# Design review: a nanobody against a Halococcus carboxypeptidase regulatory-like domain-containing protein

Target sequence: MVLIIGHTAAADVAVSPTSKEAPVSDHPGQRSLDVEVSSDGEALDNTAVTIINDKTKDQVFSGFTDSAGQVNVTLPQGKYTVVAQGKSKQTNLNKDQTVGFELNGDERPKG

Starting nanobody: EVQLVESGGGLVQAGGSLRLSCVASGITIKGNAMAWYRQPPGNERDWVATIINDRTNYADSVKGRFTVSRDNAKNTLYLQMNSLEPEDTATYYCWDFRYMIWGQGTLVTVSS

Folding the sequences together gives this model.
């Protein structure tokens, strides 16, 4: 989807508001958390990612990044710590979030 | 007082085998993602292997020669190292993803 640079005030009368039955698997209070891992600007697959609920300290996810360097999960709203190799970042999943890691040195898998 | 303590390192001839241990205290490792890293002399710490539940992944340089495993009853992570080469000489560290802690390391020296 490309928006015109500048303020596009014009009617983007897009089409297809009458999409047919969309999948309705909606859980109130659930949010998407996307984790992206890269090294030197390139996606880093097969990299371990762990997600910890900050309140309970439970490990709510652990897995490896896909070929695009990503892990995508759906979790209840809340605060989480995302760990990729030797780095961690906190996020507040009060809305859909993306957390990115640029690994270098001792954080990066070699091979 | 949470810690990981590696052991089992030492001097070994090329082609030999060693089994490293990483004993956790103050935490339980069951279900945690864990990894082994190594730091060759004068170099940065390199990833070696990761275990998540029953899934494992290895650096290309050690695939087929090294095996990571764990014994939850002993709260211990292992690295079985076979067909050792001089390039495997390093201080080996374990890492726990849940608690974000490193061990102190154990030195492996592989002589030709």

The site spanned the target's strands around A48, T50, F64 and V83 and the neighboring loops, including K57 to Q59. The binder's CDR2 lay against target F64, CDR1 hydrogen-bonded to target Q59, and CDR3 reached target V83 and D58.

All structures and binding outcomes here are predictions from modeled interfaces, not measurements. Numbering is sequential along each chain, with no antibody scheme. Each trial mutated the template, the best design up to that point.

## Trial 1

I52Q was evaluated for its effect on binding, and the prediction was strongly unfavorable. In CDR2, I52 had packed against target S62, G63 and F64, and the variant could not be placed reliably. A polar amide probably suits this aromatic and backbone surface poorly.

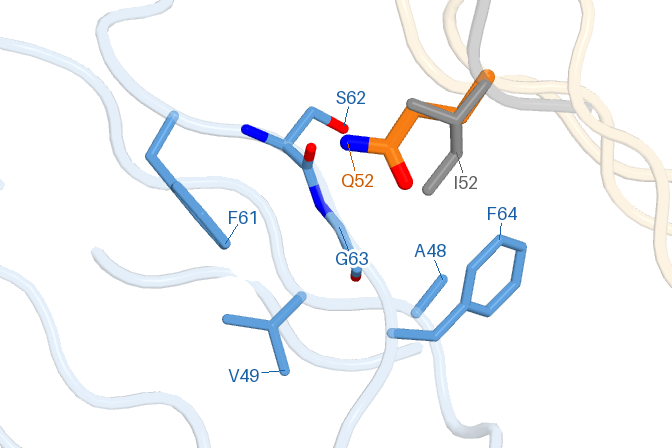
I52Q overlaid on the template's pose near target S62, G63 and F64, with the old side chain gray, the new one orange and target residues blue. Throughout, dashed lines are the polar contacts of just the one model drawn; the description keeps to bonds found in a majority of the models.

## Trial 2

Predicted binding after R98T was much weaker. This CDR3 arginine had formed a salt bridge with target D58 and hydrogen-bonded to the backbone of target K57. No dependable pose emerged, plausibly because threonine lacks both the charge and the reach.

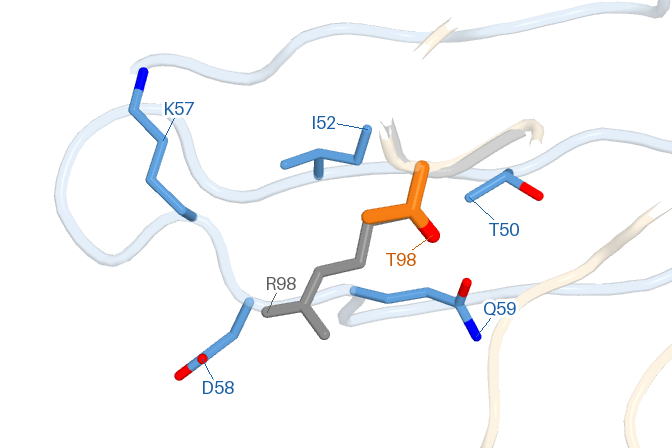
R98T overlaid on the template's pose near target K57, D58 and Q59.

## Trial 3

Benchmarked against the template, T50F ranked far lower for predicted binding. The binder's T50, in CDR2, had rested on target A48 and F64. The variant's placement was uncertain, suggesting too little room for a phenyl ring.

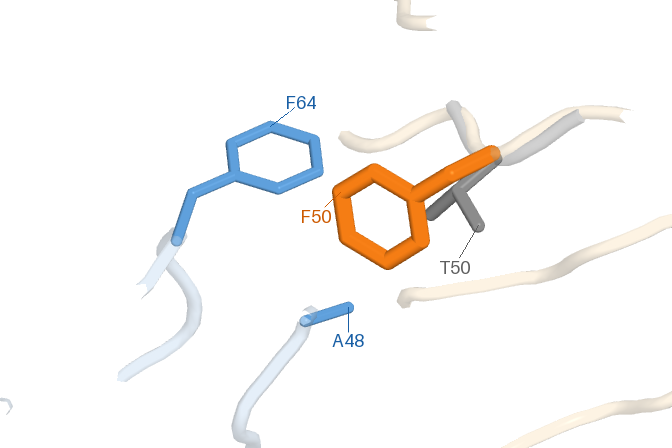
T50F overlaid on the template's pose beside target A48 and F64.

## Trial 4

With N57F and R98W, the modeled interface bound far worse. Binder N57, in CDR2, had hydrogen-bonded to the backbone of target N46 and touched target F64. Phenylalanine cannot make that bond, and tryptophan cannot replace R98's salt bridge. No credible pose resulted, and either mutation could be responsible.

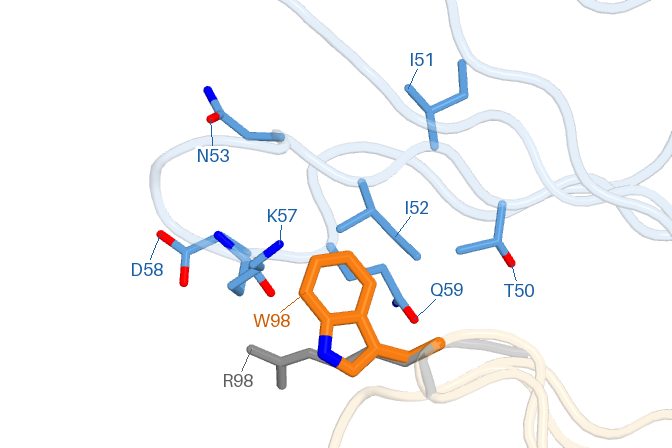
R98W overlaid on the template's pose near target K57, D58 and Q59.

## Trial 5

R55K with F97I likely made the nanobody a tighter binder, and the variant became the template. In CDR2, K55 kept the arginine's packing on target F64. In CDR3, I97 retained phenylalanine's contacts with target T50 and V83 but left target A48 and Q85.

The pose shifted, bringing binder A33, W95 and R98 against target T50, V83 and Q59, respectively. Binder Y37 lost its hydrogen bond to target Q85, and binder D46 its salt bridge to target K110. The smaller isoleucine may have allowed a closer fit, but neither mutation was isolated.

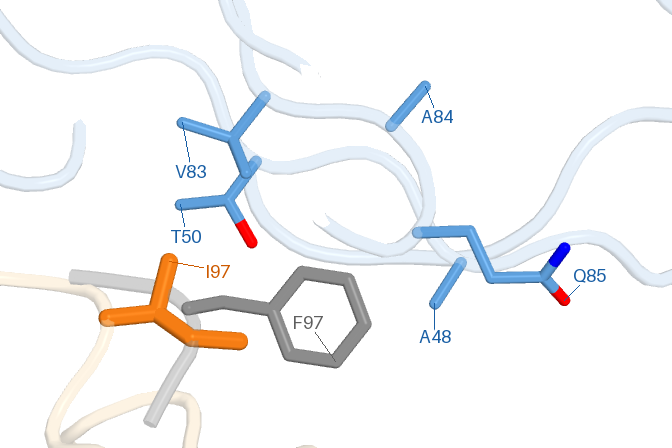
F97I beside target A48, T50, V83 and Q85.

## Trial 6

Under T56V, predicted affinity went up, and the mutation was carried forward. Neither side chain at this CDR2 position touched the target consistently. However, neighboring N57 gained packing and a hydrogen bond to the backbone at target A48, and binder Y99 came against target K57. The benefit was probably indirect, perhaps through loop shape.

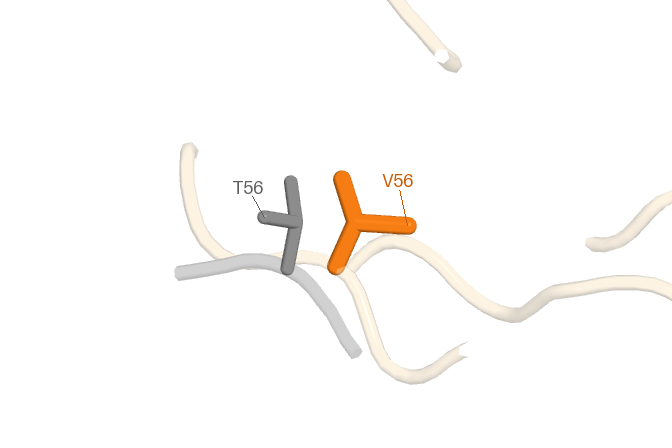
T56V, with no target residue near enough to draw.

## Trial 7

A33S, I52L, N57Y and W95Y were evaluated together, and the computed call was strongly unfavorable. The mutations altered the binder's contacts with target T50 and Q59 (A33), the F64 patch (I52), the N46 and A48 backbone (N57), and V83 and G86 (W95). Without a trustworthy pose, the loss could not be assigned.

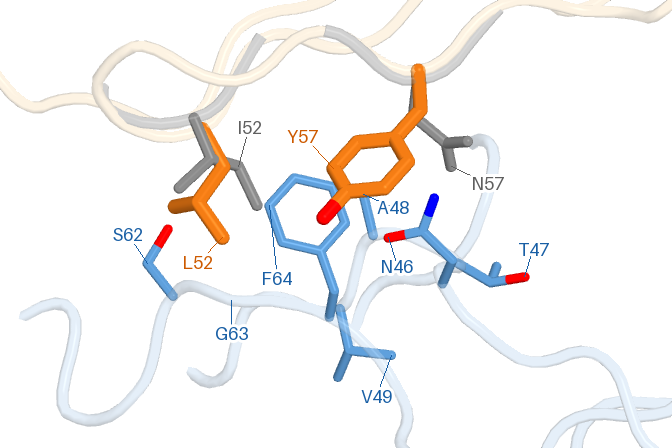
I52L and N57Y overlaid on the template's pose near target N46, A48 and F64.

## Trial 8

Binding after N57H was predicted to be much weaker. Histidine still touched target F64, but lost asparagine's packing on target A48 and its hydrogen bonds to the N46 and A48 backbone. In the shifted pose, binder K55 lost its bond to target N46, and binder E44 approached the like-charged target D106. The ring apparently could not reproduce the small amide's geometry.

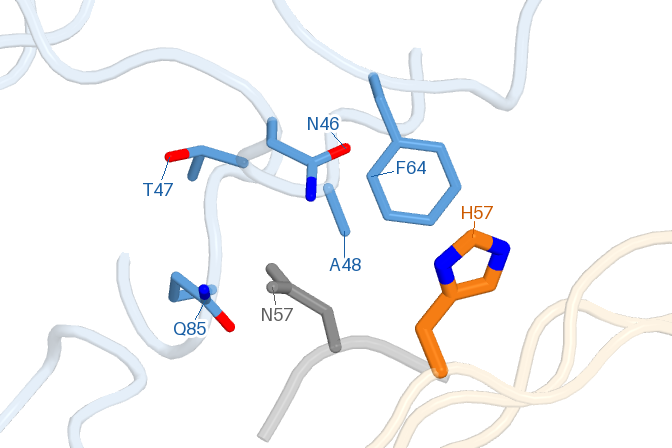
N57H beside target N46, A48 and F64.

## Trial 9

Against the template, the variant with T50I, I52A, N57K and I97P ranked far lower for predicted binding. Its pose was unresolved. Possible causes were extra bulk against target A48, less coverage of target F64, loss of the backbone-binding amide, and a proline constraining CDR3 beside target T50 and V83.

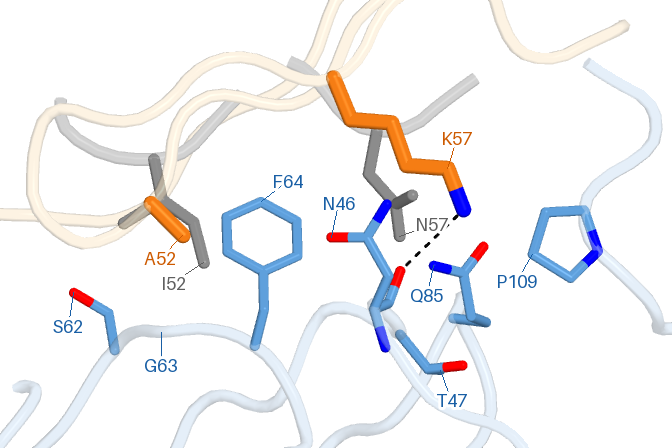
I52A and N57K near target N46, S62, G63 and F64.

## Trial 10

For G31Y, A33Y, K55R and R98K together, the computed interface bound far worse. No reliable pose was found. Tyrosine may have crowded the spot where binder A33 met target T50 and Q59. Lysine preserved R98's charge, but not the guanidinium group suited to bridging target D58 and the K57 backbone. Binder G31 had bonded to target Q59 and K55 to target N46, and their replacements could not be judged separately.

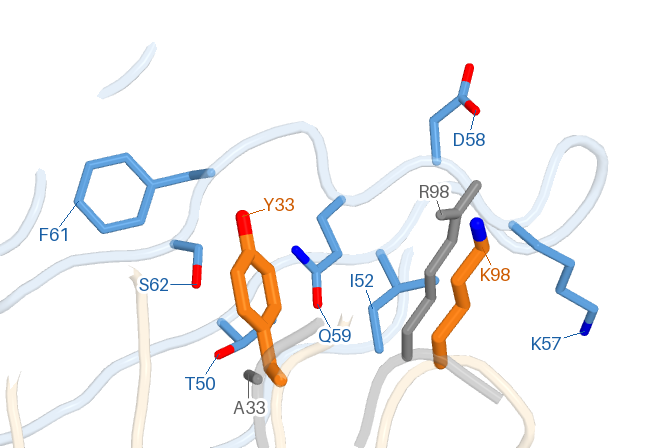
A33Y and R98K overlaid on the template's pose near target T50, K57, D58 and Q59.

## Trial 11

G31Y, N32D, K55R and W95Q were expected to make a tighter binder, and this variant became the template. In CDR1, Y31 kept the backbone hydrogen bond to target Q59, which position 32 only grazed before and after. R55 preserved lysine's contacts with target N46 and F64. In CDR3, Q95 gave up tryptophan's packing on target V83 and G86.

The pose moved, and these contacts do not explain the gain. Tolerance of G31Y and K55R here points toward A33Y or R98K as the problem in trial 10.

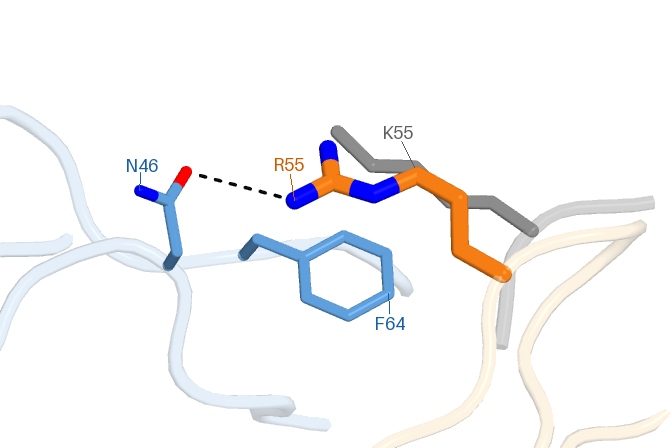
K55R beside target N46 and F64.

## Trial 12

Under I52L, N57V, Y58I and R98H, predicted affinity fell sharply. L52 lost contact with target A48. V57 touched only target F64, whereas asparagine had bonded to target N46, A48 and Q85 and packed on P109. I58 lost tyrosine's glancing contact with target R108 to K110. H98 still bonded to the target K57 backbone but lacked the salt bridge to D58. The shift in pose also pulled binder A33 off target T50 and Q59, so several losses may have contributed.

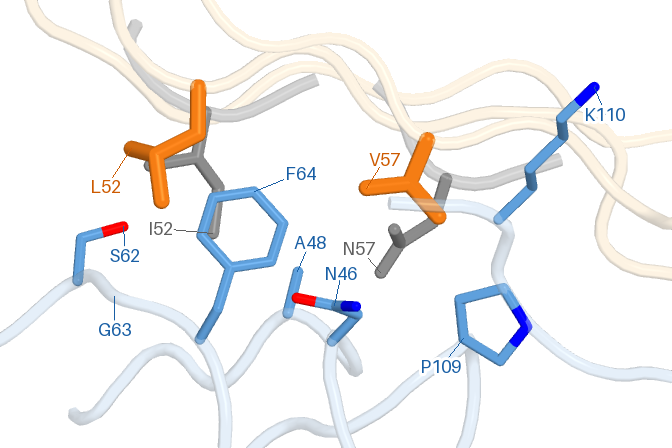
I52L and N57V near target N46, A48, F64 and P109.

## Trial 13

The predicted effect of I97S on binding was strongly unfavorable. Isoleucine had packed on target T50 and V83, while serine merely brushed target T50 and I52. The pose changed, and binder Y31 lost its bond to target Q59. Serine was probably too small and polar to cover this patch.

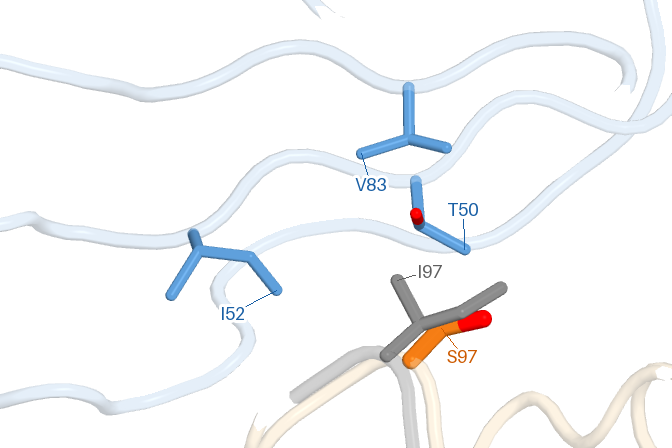
I97S beside target T50, I52 and V83.

## Trial 14

Modeled binding after Y31F, A33V, Y58F and A59M was much weaker. No convincing pose remained. Binder Y31 had bonded to target Q59 through the backbone, and Y58 and A59 had only skirted the target's D106 to K110 stretch. Crowding of target T50 by the larger V33 is a plausible but untested cause.

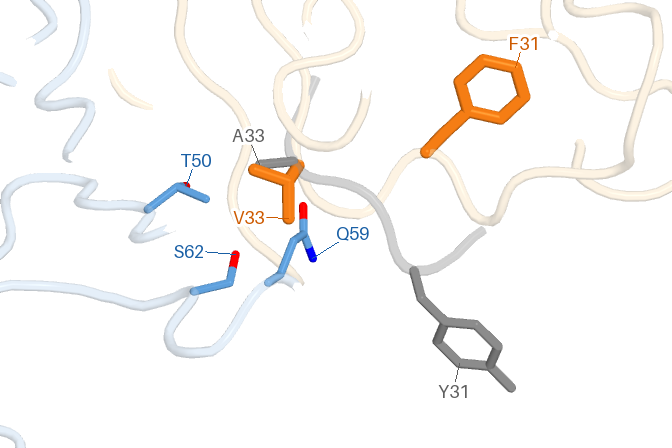
A33V and Y31F overlaid on the template's pose near target T50, Q59 and S62.

## Trial 15

Compared with the template, I52L ranked far lower for predicted binding. Leucine still packed on target S62, G63 and F64, but the pose shifted and contact with target A48 disappeared. Since the side chains are isomers, shape seems to matter as well as hydrophobicity. This mutation might also account for trials 7 and 12.

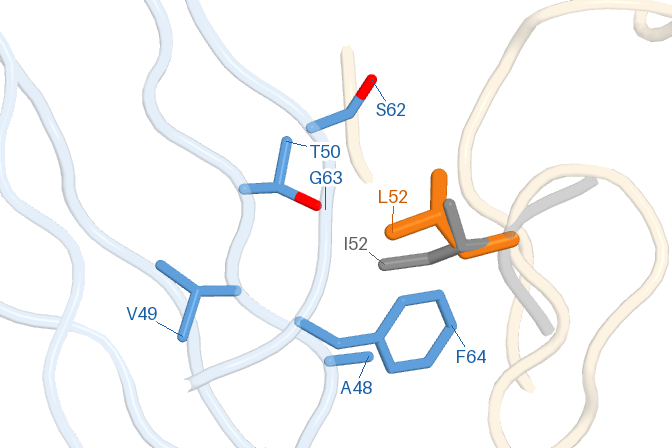
I52L beside target A48, S62, G63 and F64.

## Trial 16

With Y31A, I52Y, R55K and N57G, the interface was predicted to bind far worse. The complex could not be modeled with confidence. Earlier templates had tolerated a small residue 31 by target Q59 and K55 by target F64. Likelier causes were the bulky Y52 against the F64 patch and G57's lack of an amide side chain for the target backbone.

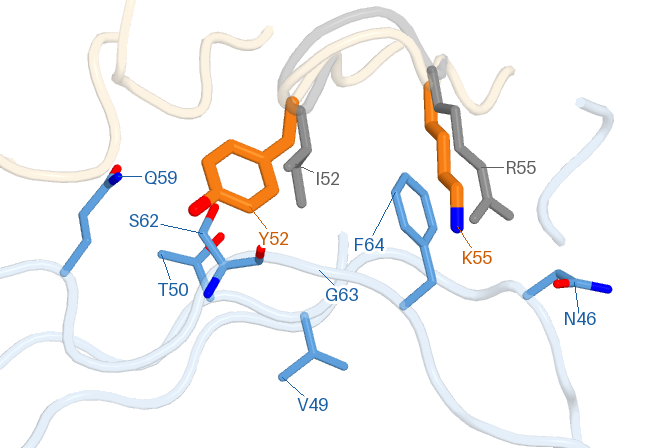
I52Y and R55K overlaid on the template's pose near target N46, S62, G63 and F64.

## The final design and what the target favors

The best design came from trial 11 and carried G31Y, N32D, T56V, W95Q and F97I, with position 55 restored to arginine. Its interface was confidently modeled, and its predicted binding was far better than the starting nanobody's.

Final sequence: EVQLVESGGGLVQAGGSLRLSCVASGITIKYDAMAWYRQPPGNERDWVATIINDRVNYADSVKGRFTVSRDNAKNTLYLQMNSLEPEDTATYYCQDIRYMIWGQGTLVTVSS

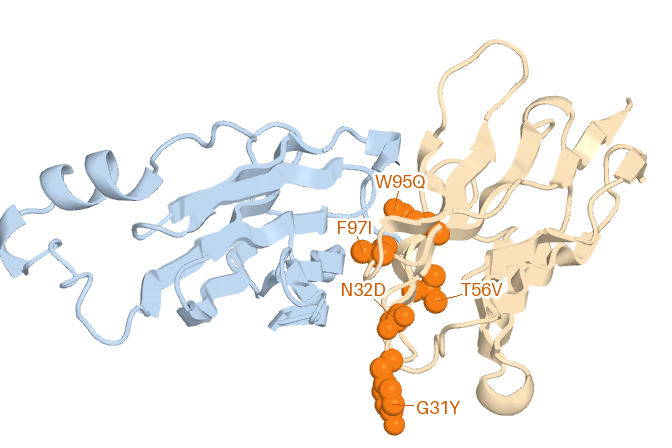
The final complex, with the target pale blue, the binder pale orange and side chains that differ from the start as orange spheres.

The predictions favor isoleucine at binder position 52 against target A48 and S62 to F64, asparagine at 57 for the target N46 and A48 backbone, and arginine at 98 for target D58 and the K57 backbone. Binder position 97 suits a hydrophobic side chain, such as isoleucine, that covers target T50 and V83.

They also favor keeping threonine at binder position 50 and, on weaker evidence, alanine at 33. Valine at 56 helped without a steady contact, while 31, 32, 55 and 95 tolerated change. The mutations to avoid are those that add bulk at 50, alter the shape or polarity of 52, remove the amide at 57 or the arginine at 98, or make 97 small and polar.